# Designing a minibinder against an HNH endonuclease

The starting design is an 87-residue helical minibinder that lays its second helix across an HNH endonuclease from Enterobacteriaceae, with some support from its first helix. The target sequence may represent just one domain. All structures and binding outcomes here are computed predictions, and none comes from an assay.

Target: MKPWHEDVRRYFAEHLIYDESSDSLCWSDGESVTINTDDYGNKTFNIGRYTFYVKYVVWFLYHGYQSNKQIIHRNGNRADTRPKNLMQVRDFKRN

Starting design: MTDAEYDADARGFFRRLGRRARSAVRGGVGGSEAERAEARRRLVKLKYASELYILALKNEAPDYDMRVAGRLFRDFRRALDRAFRLV

Modelled complex:
């Protein structure tokens, strides 16, 4: 996954709030983030031509860094982006 | 993408955002408290969309000259401020 620009990471940290109990993203002033589903069942939000995957944003907000590895869903439900359901997947090559 | 193609994308994006802002104002001005509140929610989402679009563009194209997109953003934000005052 391509690293986000520093300004994008700072913007997410400043303006998005993840609520673990509802597995939801909100803007810091309380407005919900409009969520779409891609063809594979993944949650996204879109800004014009740009797509952001909710699982990667949640990972960043929860762990404090952007995952550089593929994230998969432990229970197979791609709509469930709770941090406990997300795991990083190692390459066949050792890290 | 070339700088001209990025300019065109930004012009299209902010044109659509402008239409959405005007639509929100029409739905809220002179309306009930609930209709005005809904209009404000729509405007807030457009604010976030405009800011994140600019940052996503910087992320995708760090060498792109932002003069046109920056002007469109500033123009949109002025229009958005006026829209918030109307509803």
């Amino acid at each position: 996954m391509k690293p986000w620009h520093e300004d994008v990471r700072r913007y997410f940290a400043e303006h998005l709030i993840y609520d673990e109990s509802s597995d939801s993203l909100c803007w810091s002033d309380g407005e919900s983030v409009t969520i779409n589903t891609d063809d594979y069942g993944n949650k996204t939000f879109n800004i014009g031509r740009y797509t952001f995957y909710v699982k990667y944003v949640v990972w960043f907000l929860y762990h404090g860094y952007q995952s550089n590895k593929q994230i998969i869903h432990r229970n197979g439900n791609r709509a469930d982006t709770r941090p406990k359901n997300l795991m990083q997947v190692r390459d066949f090559k050792r890290n | 993408m070339t700088d001209a193609e990025y300019d065109a994308d930004a012009r299209g994006f902010f044109r659509r955002l402008g239409r959405r802002a005007r639509s929100a104002v029409r739905g809220g001005v002179g309306g009930s408290e609930a209709e005005r509140a809904e209009a404000r929610r729509r405007l807030v989402k457009l604010k976030y969309a405009s800011e994140l679009y600019i940052l996503a563009l910087k992320n995708e194209a760090p060498d792109y000259d932002m003069r046109v997109a920056g002007r469109l953003f500033r123009d949109f934000r002025r229009a958005l401020d006026r829209a918030f005052r109307l509803v």

On helix 2, the binder's L52 and L55 lie against a largely hydrophobic patch that includes the target's Y11, F12, I47 and F52. To one side, binder Y48 meets the target's W27 and D29. To the other, binder Y53, A56 and E60 gather around target Y50. Replacements always refer to the binder, and each design is built from and compared with the running best.

## 1. K45→E/A56→F

Q: Does K45→E/A56→F favour binding or disfavour it?

A: The prediction disfavours it. Both positions are on helix 2. Lysine 45 only grazes the target, whereas glutamate hydrogen-bonds to target T34. Phenylalanine 56 keeps alanine's contact with target Y50 and adds V8 and F52, while binder L52 loses target F52. The added contacts do not explain the decline, and neither replacement can be singled out. Both are dropped.

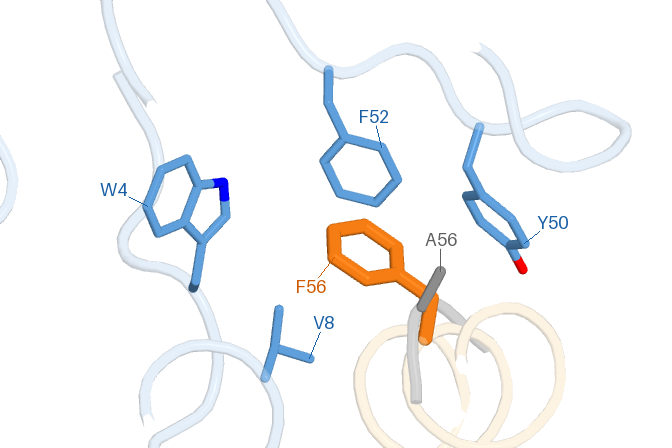
A56→F beside target W4, V8, Y50 and F52, with the old side chain gray, the new one orange and target residues blue. Each close-up shows one of several predicted models, with close polar atoms joined by dashes; the text goes by what most predictions agree on, which may be fewer bonds.

## 2. Y48→A

Q: Might the Y48→A variant be expected to bind the target more poorly?

A: Yes, much poorer binding is expected. The tyrosine, on helix 2, rests against the target's H15, W27 and D29 and hydrogen-bonds to D29. With alanine, the binder cannot be placed reliably, so there are no new contacts to read. Losing both the ring and the polar group probably removes support that the starting design needs. Tyrosine stays.

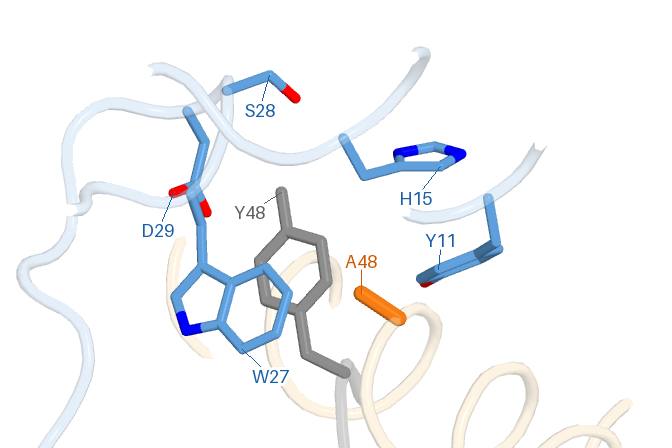
Y48→A near target Y11, H15, W27 and D29.

## 3. A49→I

Q: Is the effect of A49→I on affinity positive, negative, or null?

A: Positive, as modelled. Alanine on helix 2 hardly reaches target I47, while isoleucine settles against it, plausibly burying more hydrophobic surface. Binder A56 also gains target F52, and binder K45 hydrogen-bonds to the backbone of target S32. The gain comes even though binder E60 loses its salt bridge to target R49 and its hydrogen bond to Y50. This becomes the running best.

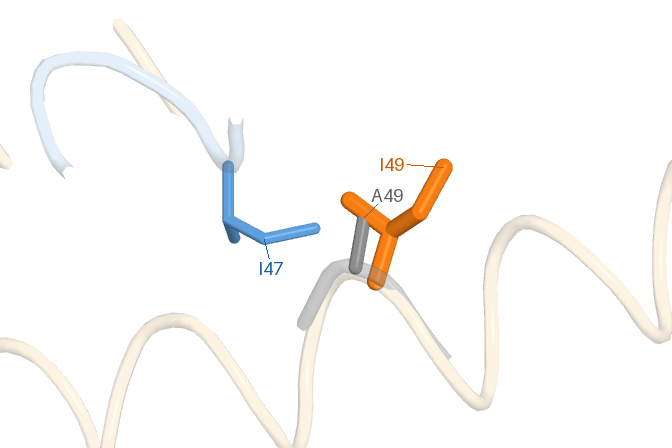
A49→I beside target I47.

## 4. V44→R/E60→F

Q: How does V44→R/E60→F change affinity for the target?

A: It is predicted to raise it. On helix 2, valine 44 only brushes target D29, but arginine forms a salt bridge with it. At position 60, glutamate touches target Y50, while phenylalanine meets both Y50 and F52. Complementary charge and aromatic packing could each contribute, and their shares cannot be separated here. Binder L52 trades target F52 for W27, and binder I49 loses target I47. Both replacements enter the running best.

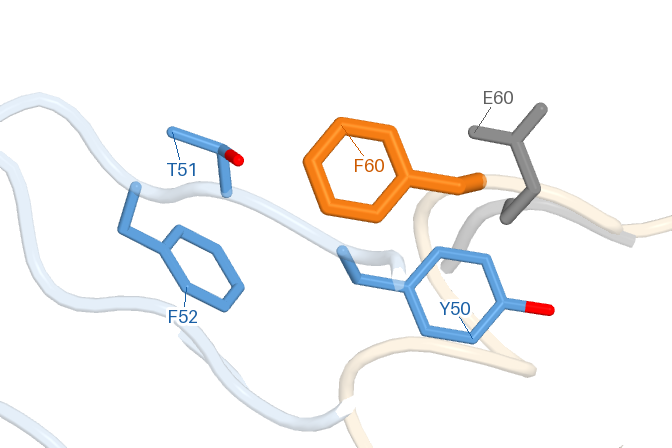
E60→F beside target Y50, T51 and F52.

## 5. Y48→S/Y53→W

Q: Is the Y48→S/Y53→W variant worth pursuing for binding?

A: Not for binding, which is predicted to be about unchanged. Serine 48 keeps contact with target W27 but loses D29. Tryptophan 53, also on helix 2, touches target I47 and Y50 as tyrosine does. The contrast with alanine at 48 is striking: binder R44 and F60, now present, may make the tyrosine dispensable, or W53 may offset its loss. Neither replacement is kept.

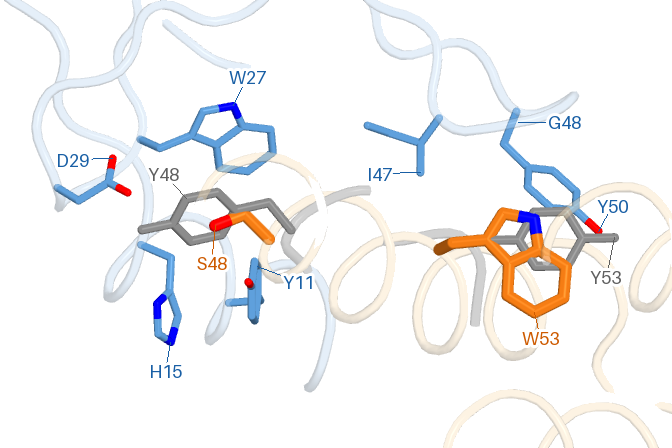
Y48→S/Y53→W with target W27, D29, I47 and Y50.

## 6. A21→L

Q: What happens to binding of the target when the binder carries A21→L?

A: Predicted binding stays level. Neither side chain at this helix 1 position makes a lasting contact with the target, so the extra hydrophobic bulk appears to have nothing there to engage. Alanine is retained.

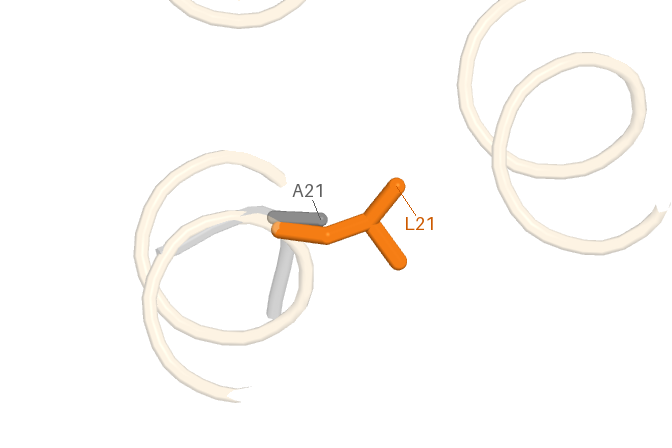
A21→L, with no target residue close enough to draw.

## 7. A79→L

Q: Does A79→L favour binding or disfavour it?

A: Neither, the prediction suggests. Position 79 is on helix 3, and both alanine and leucine stay clear of the target. Any effect on the binder's own packing does not show in the outcome. The running best stands.

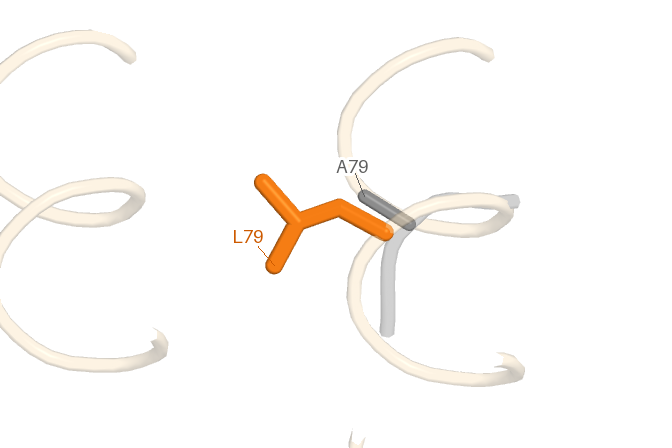
A79→L, with no target residue near enough to show.

## 8. L55→T

Q: Might the L55→T variant be expected to bind the target more poorly?

A: Yes, it is predicted to bind far more poorly. Leucine on helix 2 lies against the target's D7 and Y11. Threonine touches D7 and V8 but loses Y11, and binder L52 loses target W27. Shorter, more polar and less suited to a helix, threonine probably fits this surface less well. A new hydrogen bond from the backbone of binder Y48 to target Y11 does not compensate. Leucine stays.

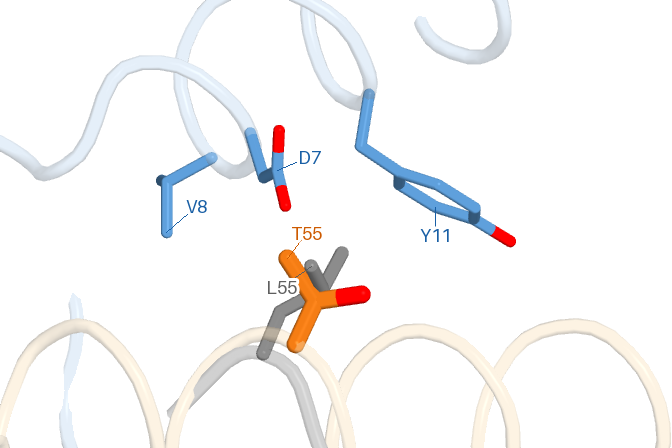
L55→T beside target D7, V8 and Y11.

## 9. F13→Q

Q: Is the effect of F13→Q on affinity positive, negative, or null?

A: Essentially null, as computed. Phenylalanine on helix 1 rests on the target's I47 and G48, whereas glutamine only skims G48. Giving up this hydrophobic contact costs little, which suggests it is peripheral. The replacement is not carried forward.

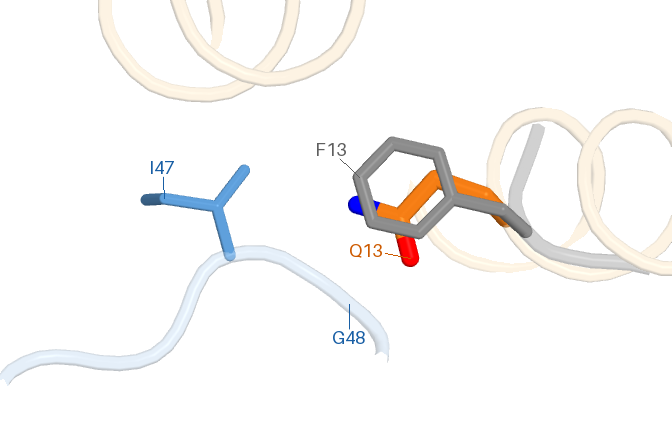
F13→Q beside target I47 and G48.

## 10. F60→M

Q: How does F60→M change affinity for the target?

A: It is predicted to lower it sharply. Phenylalanine spans the target's Y50 and F52, but methionine, like the earlier glutamate, reaches only Y50. Nearby, binder K58 loses target H5 and binder N59 loses target W4. Hydrophobicity alone seems insufficient: a flat, rigid ring probably seats this part of helix 2 better than a flexible chain. Phenylalanine stays.

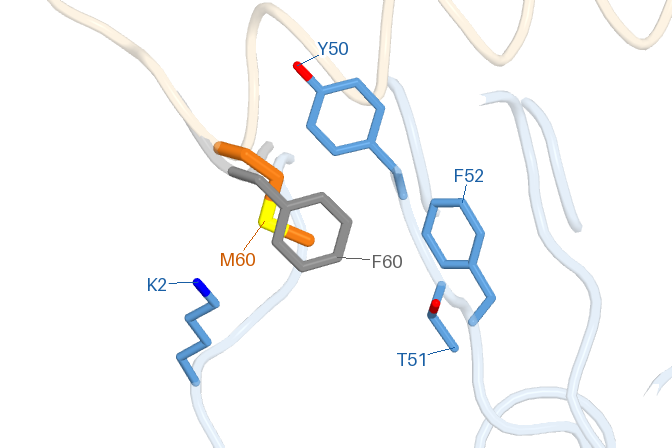
F60→M near target K2, Y50, T51 and F52.

## 11. R41→Q

Q: Is the R41→Q variant worth pursuing for binding?

A: Not on this prediction, which shows little change. Arginine on helix 2 has only glancing contact with target E31 here. Glutamine rests against it, while binder K45 loses a hydrogen bond to target T34. Positive charge seems optional at this position, and the running best keeps arginine.

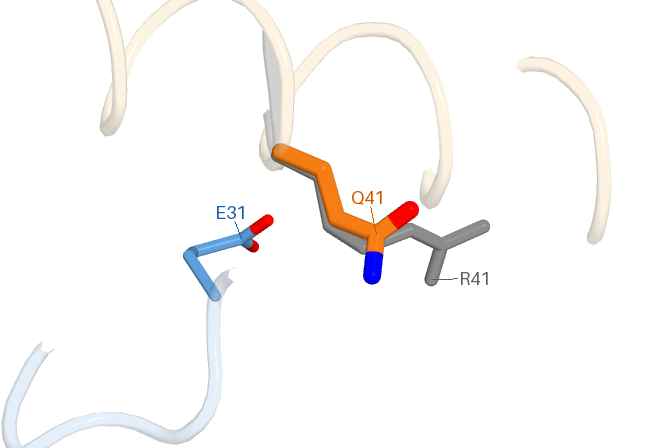
R41→Q beside target E31.

## 12. Y6→L/N59→Q

Q: What happens to binding of the target when the binder carries Y6→L/N59→Q?

A: Binding is expected to stay about level. On helix 1, either residue at position 6 just grazes target Y50. On helix 2, asparagine 59 touches the target's W4, H5 and V8 and hydrogen-bonds to the H5 backbone. Glutamine keeps W4 and that bond and adds one to the backbone of target P3, but loses V8. Binder R44 also pairs with target E31. Either amide seems able to serve the target's backbone. Neither replacement is kept.

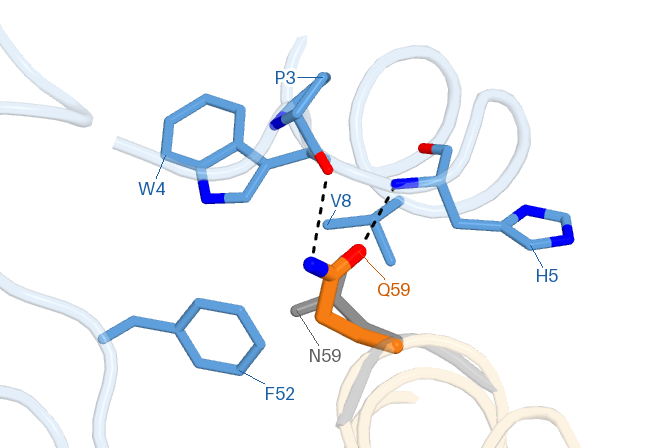
N59→Q beside target P3, W4, H5 and V8.

## 13. L52→F

Q: Does L52→F favour binding or disfavour it?

A: It strongly disfavours it in the prediction. Leucine, in the middle of the helix 2 interface, touches the target's Y11, W27 and I47. Phenylalanine keeps these and adds the target's F12, F45 and F52. However, binder D9 loses target R49, and binder N59 no longer rests against target H5. The ring may be too bulky for the pocket, unsettling contacts further out. Leucine stays.

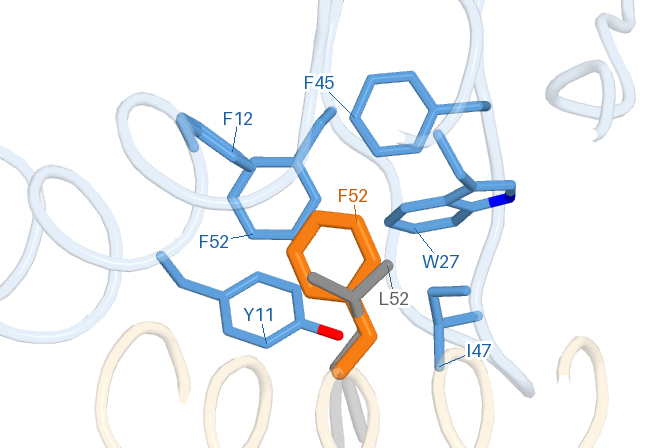
L52→F among target Y11, F12, W27, F45, I47 and F52.

## 14. Y48→R

Q: Might the Y48→R variant be expected to bind the target more poorly?

A: No; it is predicted to bind better. Arginine preserves the contact with target W27 and turns tyrosine's hydrogen bond to target D29 into a salt bridge. A long, positively charged side chain plausibly suits an aromatic ring next to an acid. Binder R44 gives up its own bridge to D29, so position 48 appears to take over that role. This becomes the running best.

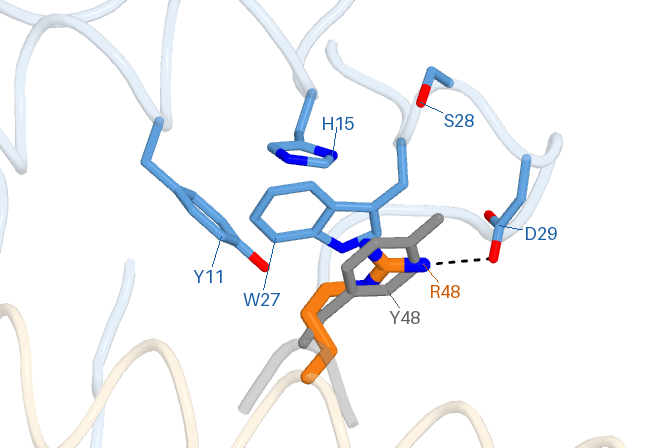
Y48→R near target Y11, H15, W27 and D29.

## 15. Y53→F

Q: Is the effect of Y53→F on affinity positive, negative, or null?

A: The predicted effect is about null. Both rings lie against the target's I47 and Y50, so the hydroxyl seems to add little. This agrees with tryptophan making the same contacts in design 5. Tyrosine is retained.

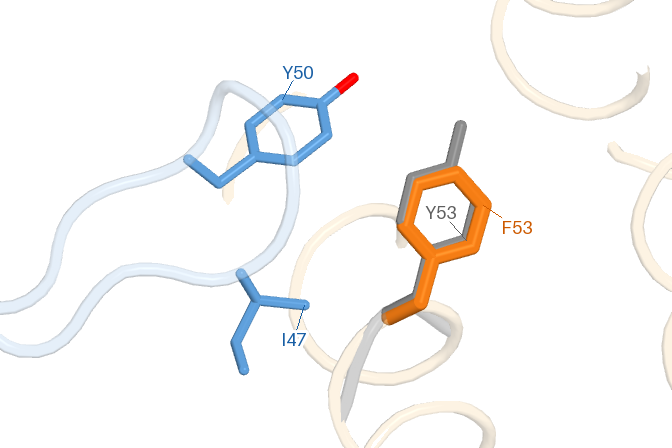
Y53→F beside target I47 and Y50.

## 16. K45→A/L55→Y

Q: How does K45→A/L55→Y change affinity for the target?

A: A large drop is predicted. Alanine 45 gives up lysine's faint contact with target T34. Tyrosine 55 keeps the target's D7 and Y11 but loses V8, which leucine reaches in the running best. Given the threonine result, a poor fit at 55 is the likelier cause, although the paired replacements leave that unproven. Both are dropped.

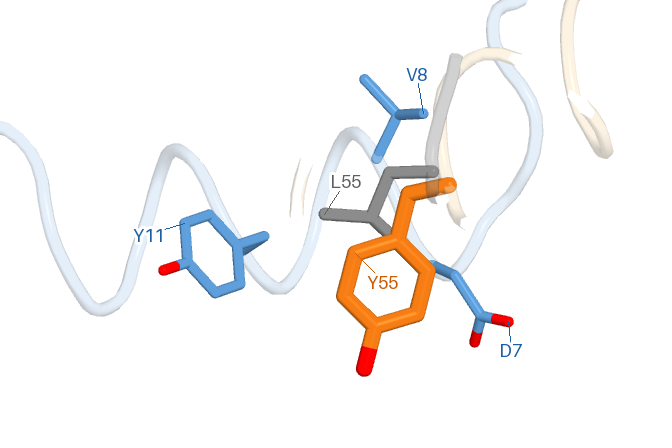
L55→Y beside target D7, V8 and Y11.

## 17. D9→M/L52→F

Q: Is the D9→M/L52→F variant worth pursuing for binding?

A: No, it is predicted to bind much worse. On helix 1, methionine 9 loses aspartate's salt bridge to target R49 and forms no lasting contact in its place. Phenylalanine 52 exchanges the target's W27 and F45 for its Y50 and F52. The binder shifts position, and binder E51 loses its hydrogen bond to target Y11. Since L52→F fares badly alone, the cost of D9→M remains unknown. Neither is kept.

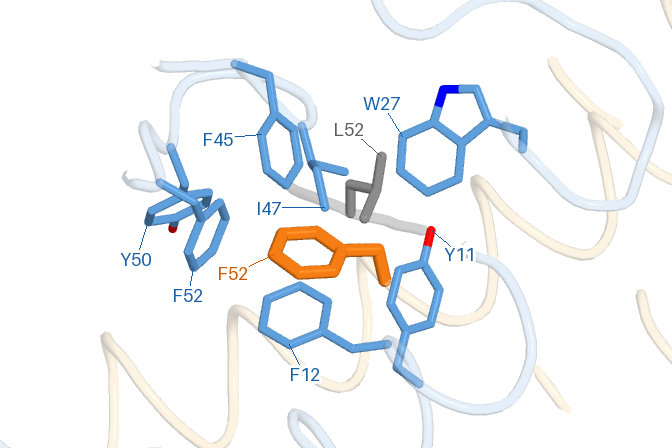
L52→F among target Y11, W27, F45, I47, Y50 and F52.

## What this target wants from a binder

The best overall is design 14, which carries V44→R/Y48→R/A49→I/E60→F. It is predicted to bind far better than the starting design, and its interface is modelled with confidence.

Final design: MTDAEYDADARGFFRRLGRRARSAVRGGVGGSEAERAEARRRLRKLKRISELYILALKNFAPDYDMRVAGRLFRDFRRALDRAFRLV

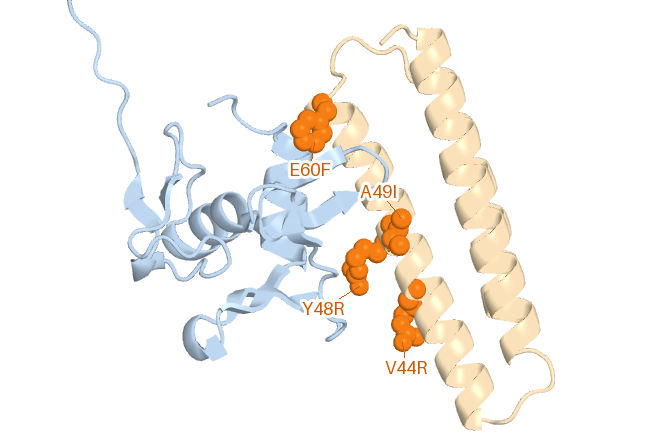
The final complex, with the target pale blue, the binder pale orange and side chains that differ from the start as orange spheres.

The predictions favour an interface carried by binder helix 2. At its centre they prefer leucine at 52, against the target's Y11, W27, F45 and I47, and leucine at 55, against the target's D7, V8 and Y11. On one flank they favour phenylalanine at 60, spanning target Y50 and F52. On the other they favour arginine at 48, meeting target W27 and D29. Isoleucine at 49 and arginine at 44 arrive in improved designs, but their initial contacts do not persist, so their final roles are less clear.

Binder position 53 accepts the aromatic residues tried, and 59 appears to accept either amide. Positions 13 and 41 tolerate glutamine, while leucine at 21 or 79 offers no predicted gain.

The predictions argue against phenylalanine at 52, threonine at 55, methionine at 60 and, in the starting design, alanine at 48. Tyrosine at 55 and phenylalanine at 56 are suspect, though each is tried only in a pair. Overall, they favour side chains of matching shape and charge over those that simply touch more of the target.